A binder for this site on a putative Zn-dependent protease from Pseudomonadota faces a mixed chemical problem. The mostly helical surface presents leucine, methionine and aromatic side chains, which are favorably hidden from water, among charged groups that are costly to bury without a partner.

The target sequence is: MNDDMLDRLRAQTGGVRDGALLRFSIANTLLGLSRYAEAADEFREALRFDPTYSAAWKLLGKALLAANDEPGAAAAWTSGIEAAVRRGDKQAEKEMTVFLRRLPGQ

The starting design, a 92-residue minibinder, is: MKEAQKEVKKLFKEFEEVKKKIPKDEQKGLIEYIFIIFKNATDAEILRDFPDPMIEELKKVRKEIPDNLKELAKVVDDFIEFLEKLRKKLNQ

Structure prediction before any mutation:
């Protein structure tokens, strides 16, 4: 079921519907399948299309943390905060600040 | 967001009923993409954080809907309207 959805989504990459939302949808599907490294790669692709996409920054960090990449998670949330500040997205800024604070060594 | 989740599920049911009337070999591409957008919207965290990308893509999709698919156009219009209202509420 989720594998069928993933196949359909991936078939559309490189085409007219490739973009931030498509890549985010692929990444979120992979995250739900616990395929964390692949999810992180696709969240990064979503952010190449739209670096202001706060959900993609937030979930990239969560995927990297789930893959035991704490430095990567910290970097993702730091970049996400910077992007949220430039956009004036105070809610996303606050959320990712909390995520950073919860990391060990913070 | 519980009320927003109920409205999305209602709109998704309406979309699914319209989708049933469209031949399966015509459901690839556009209709599958609309399904994906609805699927994302059923996740409360995604819906709360990101109505803007959904609205942008739905408006592009709306322009691709043929004139003879009036029911599909209406469901997409209702979905856009819902998302625009939700975005306005969340920015307050």

Every structure and binding effect here is computed, a presumably sensible estimate rather than a measurement. The starting design, which has no reliable predicted placement on the target, serves as the first running best.

The first step, I36V in binder helix 2, is expected to enhance affinity. The binder now takes a defined position, with Val36 against target Met5 and Leu9. Valine keeps isoleucine's branched, nonpolar character with one carbon fewer, but without a trustworthy earlier complex we cannot say why that helps. Val36 is carried forward.

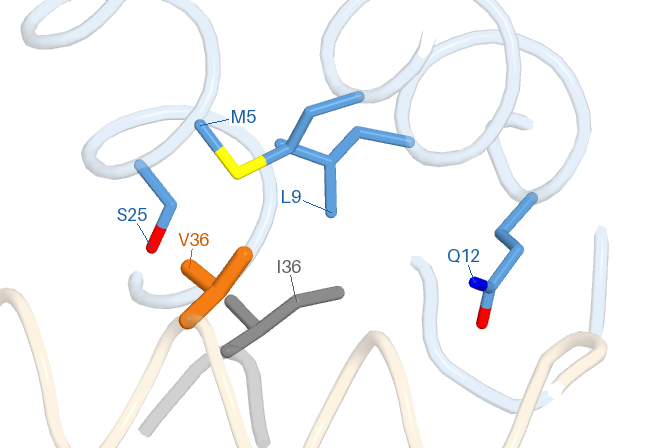
I36V near target Met5, Leu9, Gln12 and Ser25, with the old side chain gray, the new one orange and target residues blue. Each close-up shows one of several predicted models, with close polar atoms joined by dashes; the description keeps to bonds found in a majority of the models.

With I46Q in helix 3, predicted binding is reduced. Binder Ile46 rests on target Phe24, whereas the glutamine variant cannot be placed with confidence. At this stage the binder may depend on that nonpolar contact. The running best keeps isoleucine.

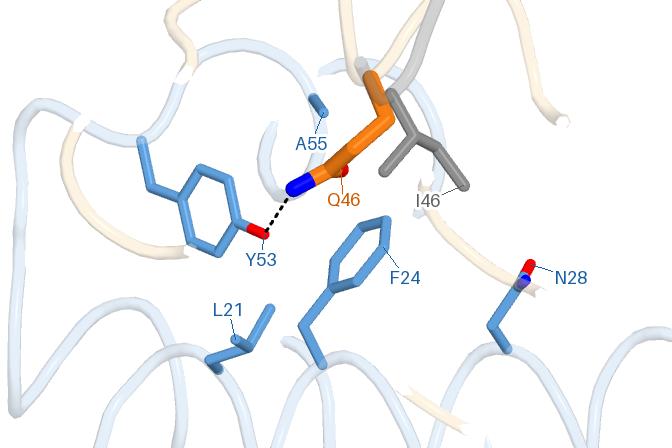
I46Q beside target Leu21, Phe24, Asn28 and Tyr53.

Y33R+E64D is predicted to be very harmful and is dropped. Binder Tyr33 lies against target Arg17 and Leu22, and binder Glu64 forms a salt bridge with the same arginine. The variant has no convincing bound arrangement. Putting a positive charge near Arg17 while shortening its acidic partner is plausibly unfavorable, though the two effects cannot be separated.

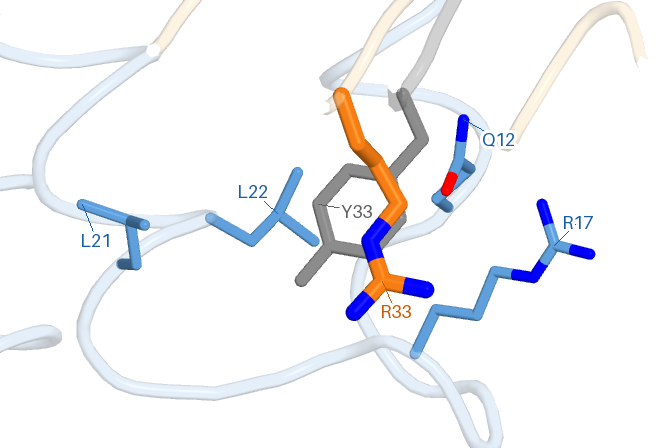
Y33R among target Gln12, Arg17, Leu21 and Leu22.

The next step is E32D in helix 2, and the modelled interface improves. Binder Glu32 pairs with target Arg8 but also sits near the negative target Asp4. The shorter Asp32 keeps the salt bridge, no longer approaches Asp4 and touches target Met5, while binder Val36 gains target Met1. Relief of repulsion is a likely contribution, and Asp32 joins the running best.

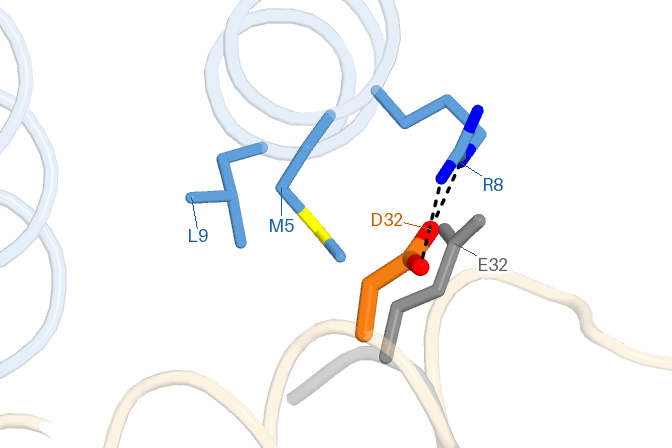
E32D with target Met5, Arg8 and Leu9.

I22L+E57V is predicted to be helpful, and both are retained. Binder loop position 22 has no lasting target contact in either form. Position 57, in helix 4, meets target Leu21 before and after, and valine may suit that nonpolar neighbor better than a charged side chain. Binder Tyr33 also gains a hydrogen bond to the backbone of target Leu22, although binder Lys28 nears the like-charged target Arg8. Neither substitution can be credited alone.

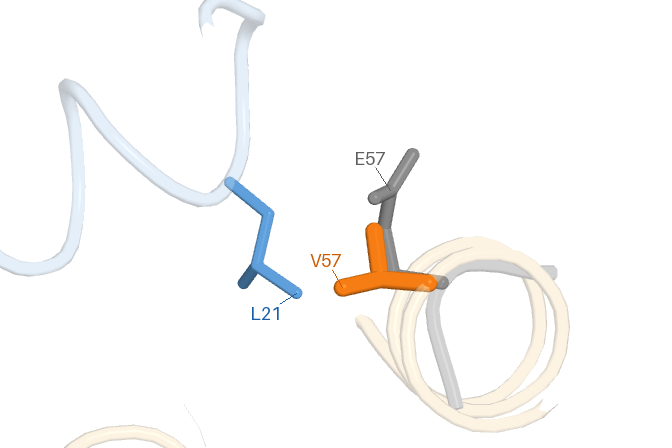
E57V next to target Leu21.

Y33D+D49V is expected to reduce affinity sharply and is discarded. It removes the binder ring that touches target Leu9, Arg17 and Leu22, along with its hydrogen bond, and replaces binder Asp49, which bonds to the backbone of target Ala55. No dependable complex emerges, and either loss could be responsible.

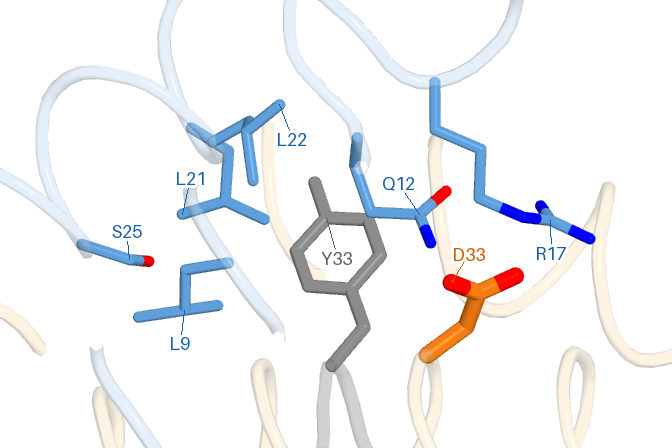
Y33D surrounded by target Leu9, Arg17, Leu21 and Leu22.

Under G29L+F50W, the modelled interface deteriorates. Binder Leu29 preserves glycine's backbone hydrogen bond to target Gln12 and adds contact with target Arg8. In the loop after helix 3, Trp50 keeps phenylalanine's partners, target Leu21, Phe24 and Tyr53, and adds Ala20. Binder Arg48 pairs with target Glu95 but nears target Lys58. These contacts do not readily explain the decline, and the pair is set aside.

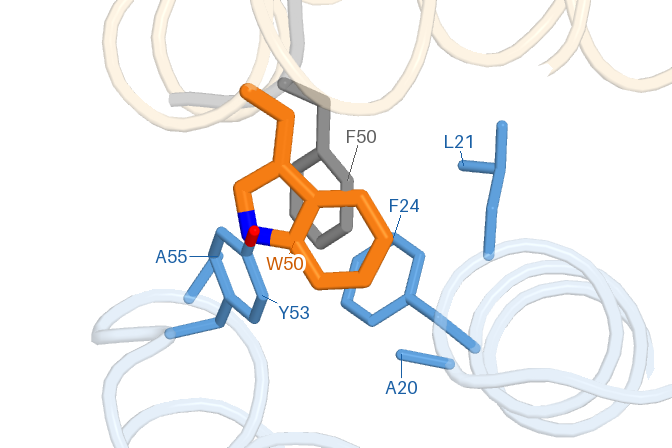
F50W facing target Ala20, Leu21, Phe24 and Tyr53.

With D25N+F50Q, predicted binding is improved, and both enter the running best. Binder loop residue 25 makes no persistent contact either way. Gln50 gives up target Leu21 and Phe24 but stays against target Tyr53 and hydrogen bonds to it. Meanwhile binder Asp49 leaves the backbone of target Ala55 and takes over from binder Glu45 in pairing with target Lys58, near target Glu95. The new hydrogen bond is an attractive explanation, though not an isolated one.

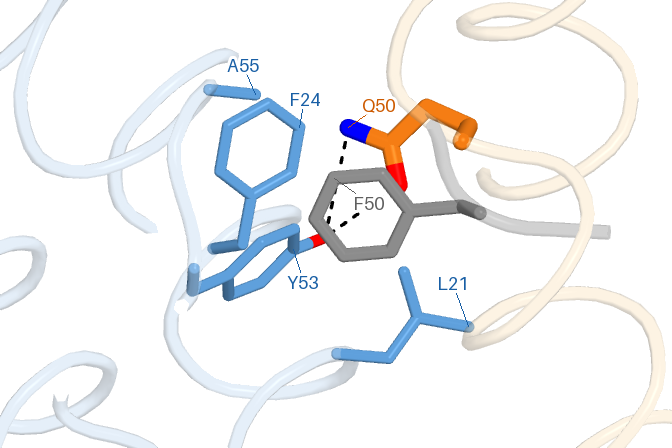
F50Q alongside target Leu21, Phe24, Tyr53 and Ala55.

Q50W, on its own, is predicted to be harmful. The binder's tryptophan touches target Leu21 and Tyr53, but the hydrogen bond to Tyr53 disappears. This suggests that a well-placed polar group is worth more here than a broad aromatic surface. Gln50 stays.

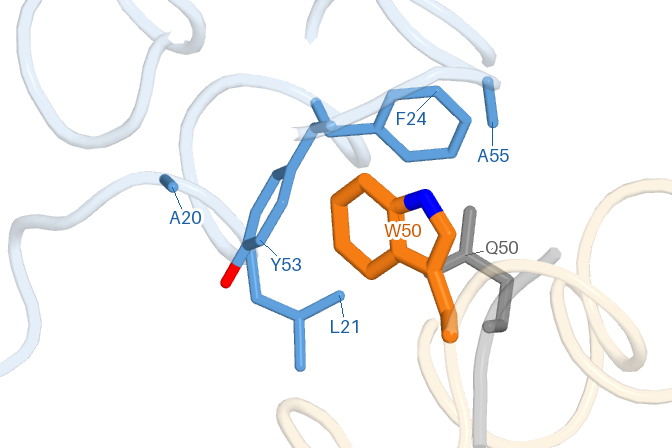
Q50W near target Ala20, Leu21, Phe24 and Tyr53.

D32L is expected to reduce affinity greatly. Leucine contacts target Arg8 and Leu9 but cannot form aspartate's salt bridge. Neighbors change too: binder Tyr33 loses its hydrogen bond, Val36 leaves target Ser25, and Lys28 no longer leans on target Arg8. The charge pair probably helps hold helix 2 in position, and Asp32 is kept.

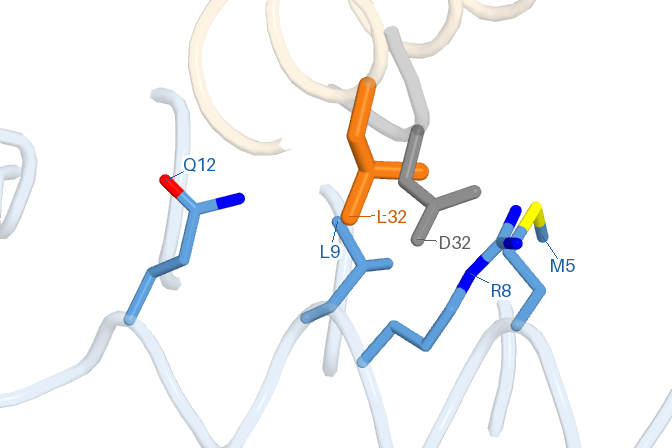
D32L beside target Met5, Arg8, Leu9 and Gln12.

The reversal V36I leaves predicted binding essentially unchanged. Both side chains touch target Leu9 and Ser25, and isoleucine also reaches target Met1. Valine's earlier advantage apparently depends on the surrounding sequence. The running best retains Val36.

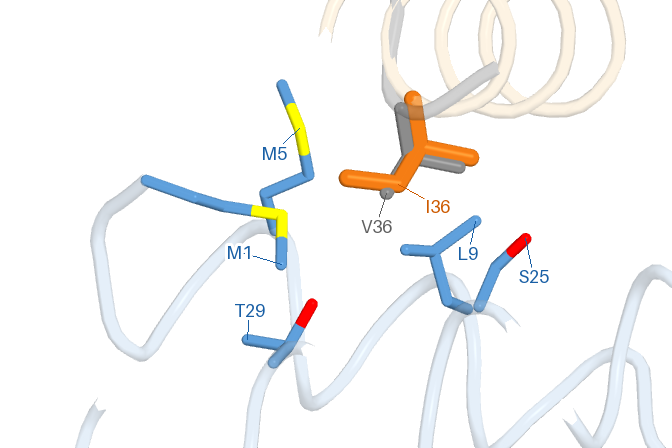
V36I with target Met1, Met5, Leu9 and Ser25.

R87Q in binder helix 5 is predicted to be harmless, with no real gain. Neither side chain engages the target consistently, which fits the neutral result. The substitution is not adopted.

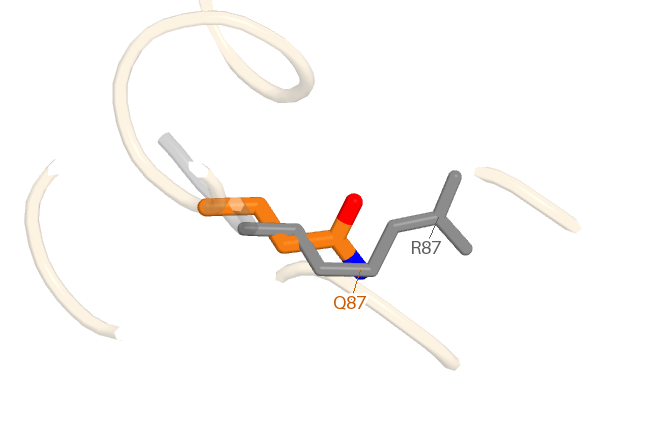
R87Q on the binder, with no target residue near enough to draw.

With Y33W, predicted binding is reduced. Tryptophan maintains contact with target Arg17 and Leu22 and adds Leu21, but the hydrogen bond to the Leu22 backbone is gone. Binder Asn40 also loses its bond to target Asn28. An aromatic ring alone seems insufficient, with tyrosine's hydroxyl or smaller size fitting better, so Tyr33 remains.

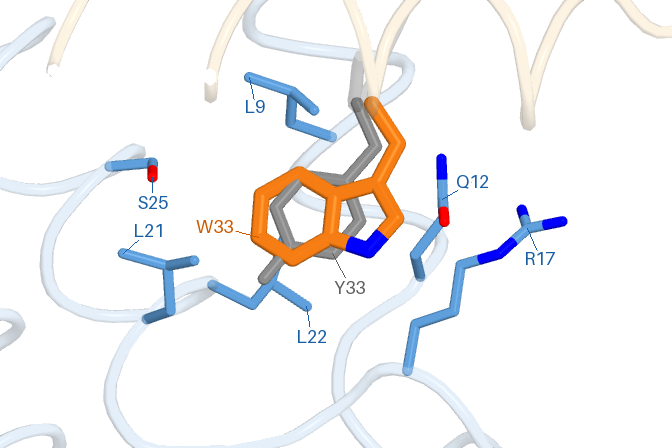
Y33W among target Leu9, Arg17, Leu21 and Leu22.

P53I in helix 4 is expected to enhance affinity. The binder's proline touches only target Tyr53, while isoleucine extends to target Ala20 and Leu21 as well. Covering this nonpolar patch seems to outweigh the contacts lost between binder Lys28 and target Arg8 and between binder Met54 and target Leu21. Ile53 is carried forward.

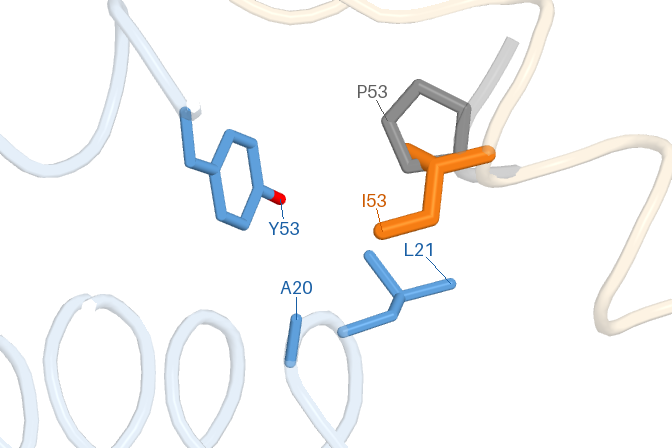
P53I facing target Ala20, Leu21 and Tyr53.

D32I+Y33G is predicted to be severely harmful and is rejected. The binder loses both the acid that pairs with target Arg8 and the tyrosine lying on target Arg17 and Leu22, and its placement becomes uncertain. Glycine may also destabilize helix 2.

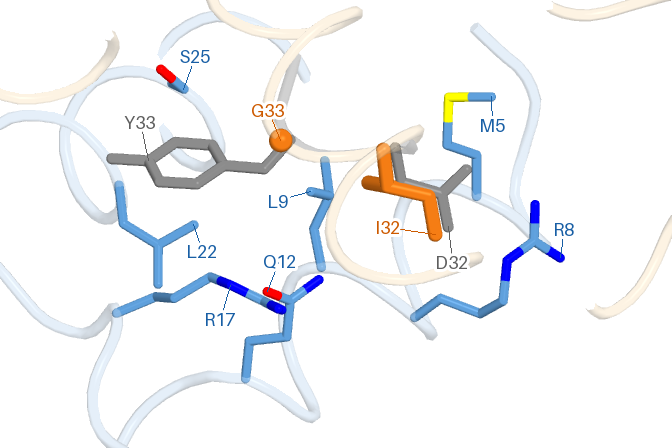
D32I+Y33G, with the variant overlaid on the earlier design's pose, near target Met5, Arg8, Arg17 and Leu22.

With G29T+D32F+I53M, the modelled interface deteriorates badly. Binder Thr29 bonds to target Arg17 in place of glycine's backbone bond to target Gln12. Phe32 covers target Met5, Arg8 and Leu9 without a salt bridge, and Met53 keeps isoleucine's partners while adding target Asp50. Binder Tyr33 again loses its hydrogen bond, and Val36 leaves target Ser25. The resemblance to D32L points to position 32, without clearing the other substitutions. None is kept.

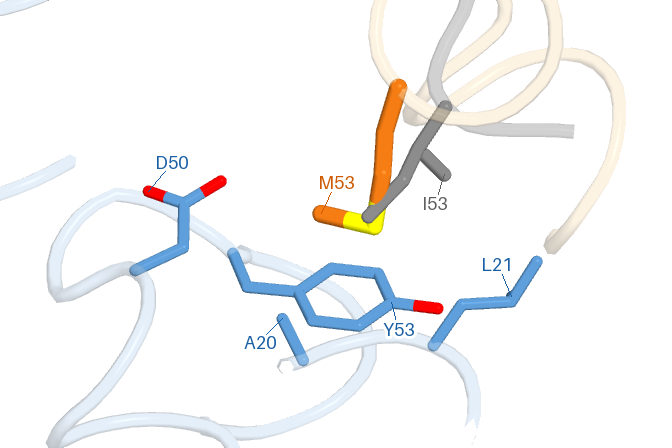
I53M beside target Ala20, Leu21, Asp50 and Tyr53.

F35Y+N40L+I46Q is predicted to be helpful and becomes the running best. Binder position 35 stays on target Met5. Leu40 trades asparagine's hydrogen bonds to target Ser25 and Asn28 for packing against both and against target Phe24. Gln46 touches Phe24 as isoleucine does, and binder Glu45 regains its salt bridge with target Lys58. Recall that I46Q alone is unfavorable in an earlier background. Perhaps Leu40 now supplies the nonpolar cover for Phe24, but the gain belongs to the set.

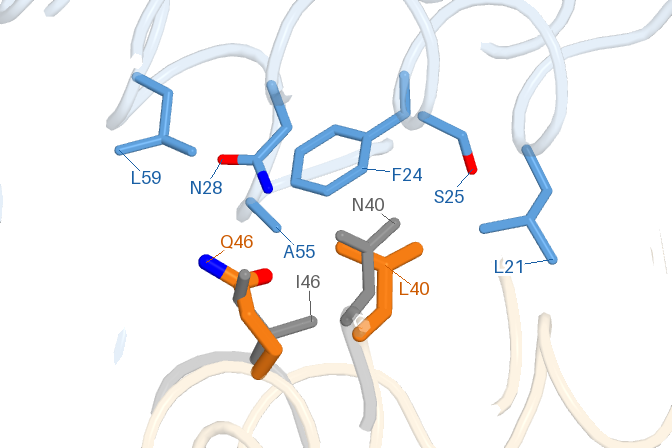
N40L+I46Q around target Leu21, Phe24, Ser25 and Asn28.

E45F+M54G is expected to reduce affinity drastically and is not retained. Binder Glu45 pairs with target Lys58, despite lying near target Glu95, and binder Met54 only grazes target Leu21. Neither replacement holds a target contact, and the binder sits differently. The lost salt bridge or a glycine loosening helix 4 could account for this.

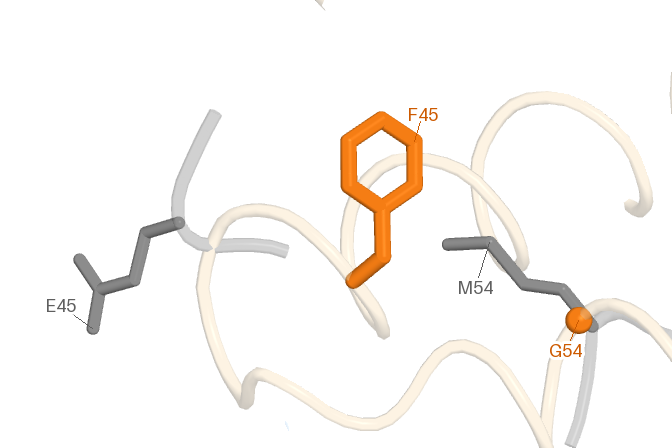
E45F+M54G, with the old binder overlaid on the new pose and no target residue near enough to draw.

With K28W+Q50R+E64D, predicted binding is reduced. Binder Trp28 removes a like charge near target Arg8 but hardly reaches that residue, and Asp64 preserves the salt bridge to target Arg17. Binder Arg50 pairs with target Asp50, yet loses the hydrogen bond to target Tyr53 and approaches the positive target Arg87. Binder Asp49 pairs with that arginine but nears target Asp89, while binder Arg48 loses target Glu95. These mixed exchanges identify no single cause, and the running best stands.

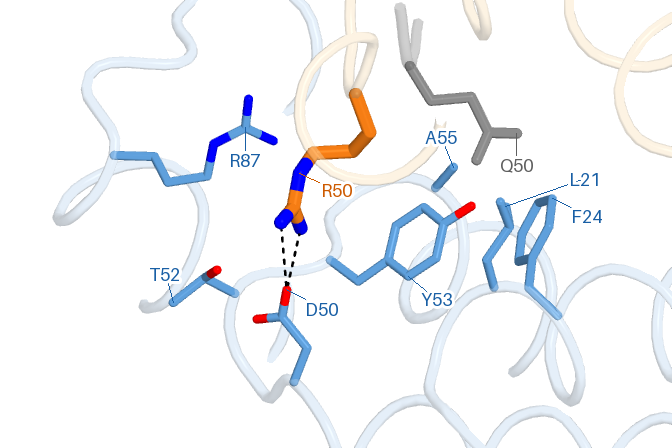
Q50R near target Phe24, Asp50, Tyr53 and Arg87.

The overall best design carries I22L+D25N+E32D+F35Y+I36V+N40L+I46Q+F50Q+P53I+E57V. Its predicted binding is greatly improved over the start, and its interface is modelled with confidence.

Its sequence is: MKEAQKEVKKLFKEFEEVKKKLPKNEQKGLIDYIYVIFKLATDAEQLRDQPDIMIEVLKKVRKEIPDNLKELAKVVDDFIEFLEKLRKKLNQ

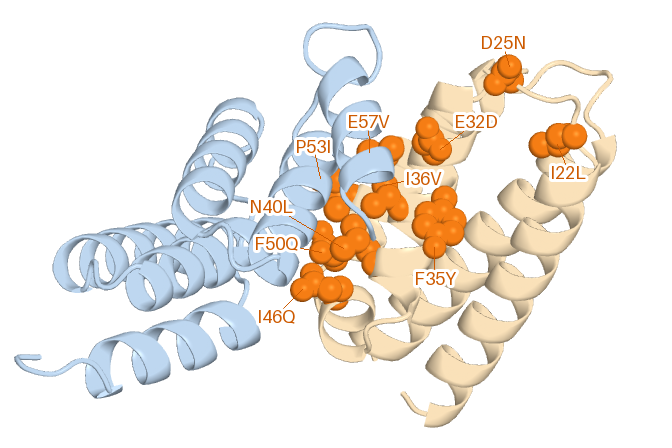
The final complex, with the target pale blue, the binder pale orange and side chains that differ from the start as orange spheres.

The predictions favor a binder anchored through helix 2, with a short acid at position 32 for target Arg8 and a tyrosine at 33 that lies on target Arg17 and bonds to the backbone of target Leu22. They also favor moderately sized nonpolar side chains: valine or isoleucine at binder position 36 against target Leu9, and isoleucine at 53 across target Ala20, Leu21 and Tyr53. Binder Leu40 on target Phe24 and Val57 on target Leu21 fit this pattern, though their support comes only from combined substitutions.

For polar partners, the predictions prefer glutamine at binder position 50, hydrogen bonded to target Tyr53. The best design also keeps acids at 45 and 49 for target Lys58 and at 64 for target Arg17, none of them tested alone. The predictions disfavor nonpolar residues at binder position 32, every tested replacement of Tyr33, and tryptophan at 50. On this surface, extra bulk generally fails to repay the loss of a well-placed salt bridge or hydrogen bond at those positions.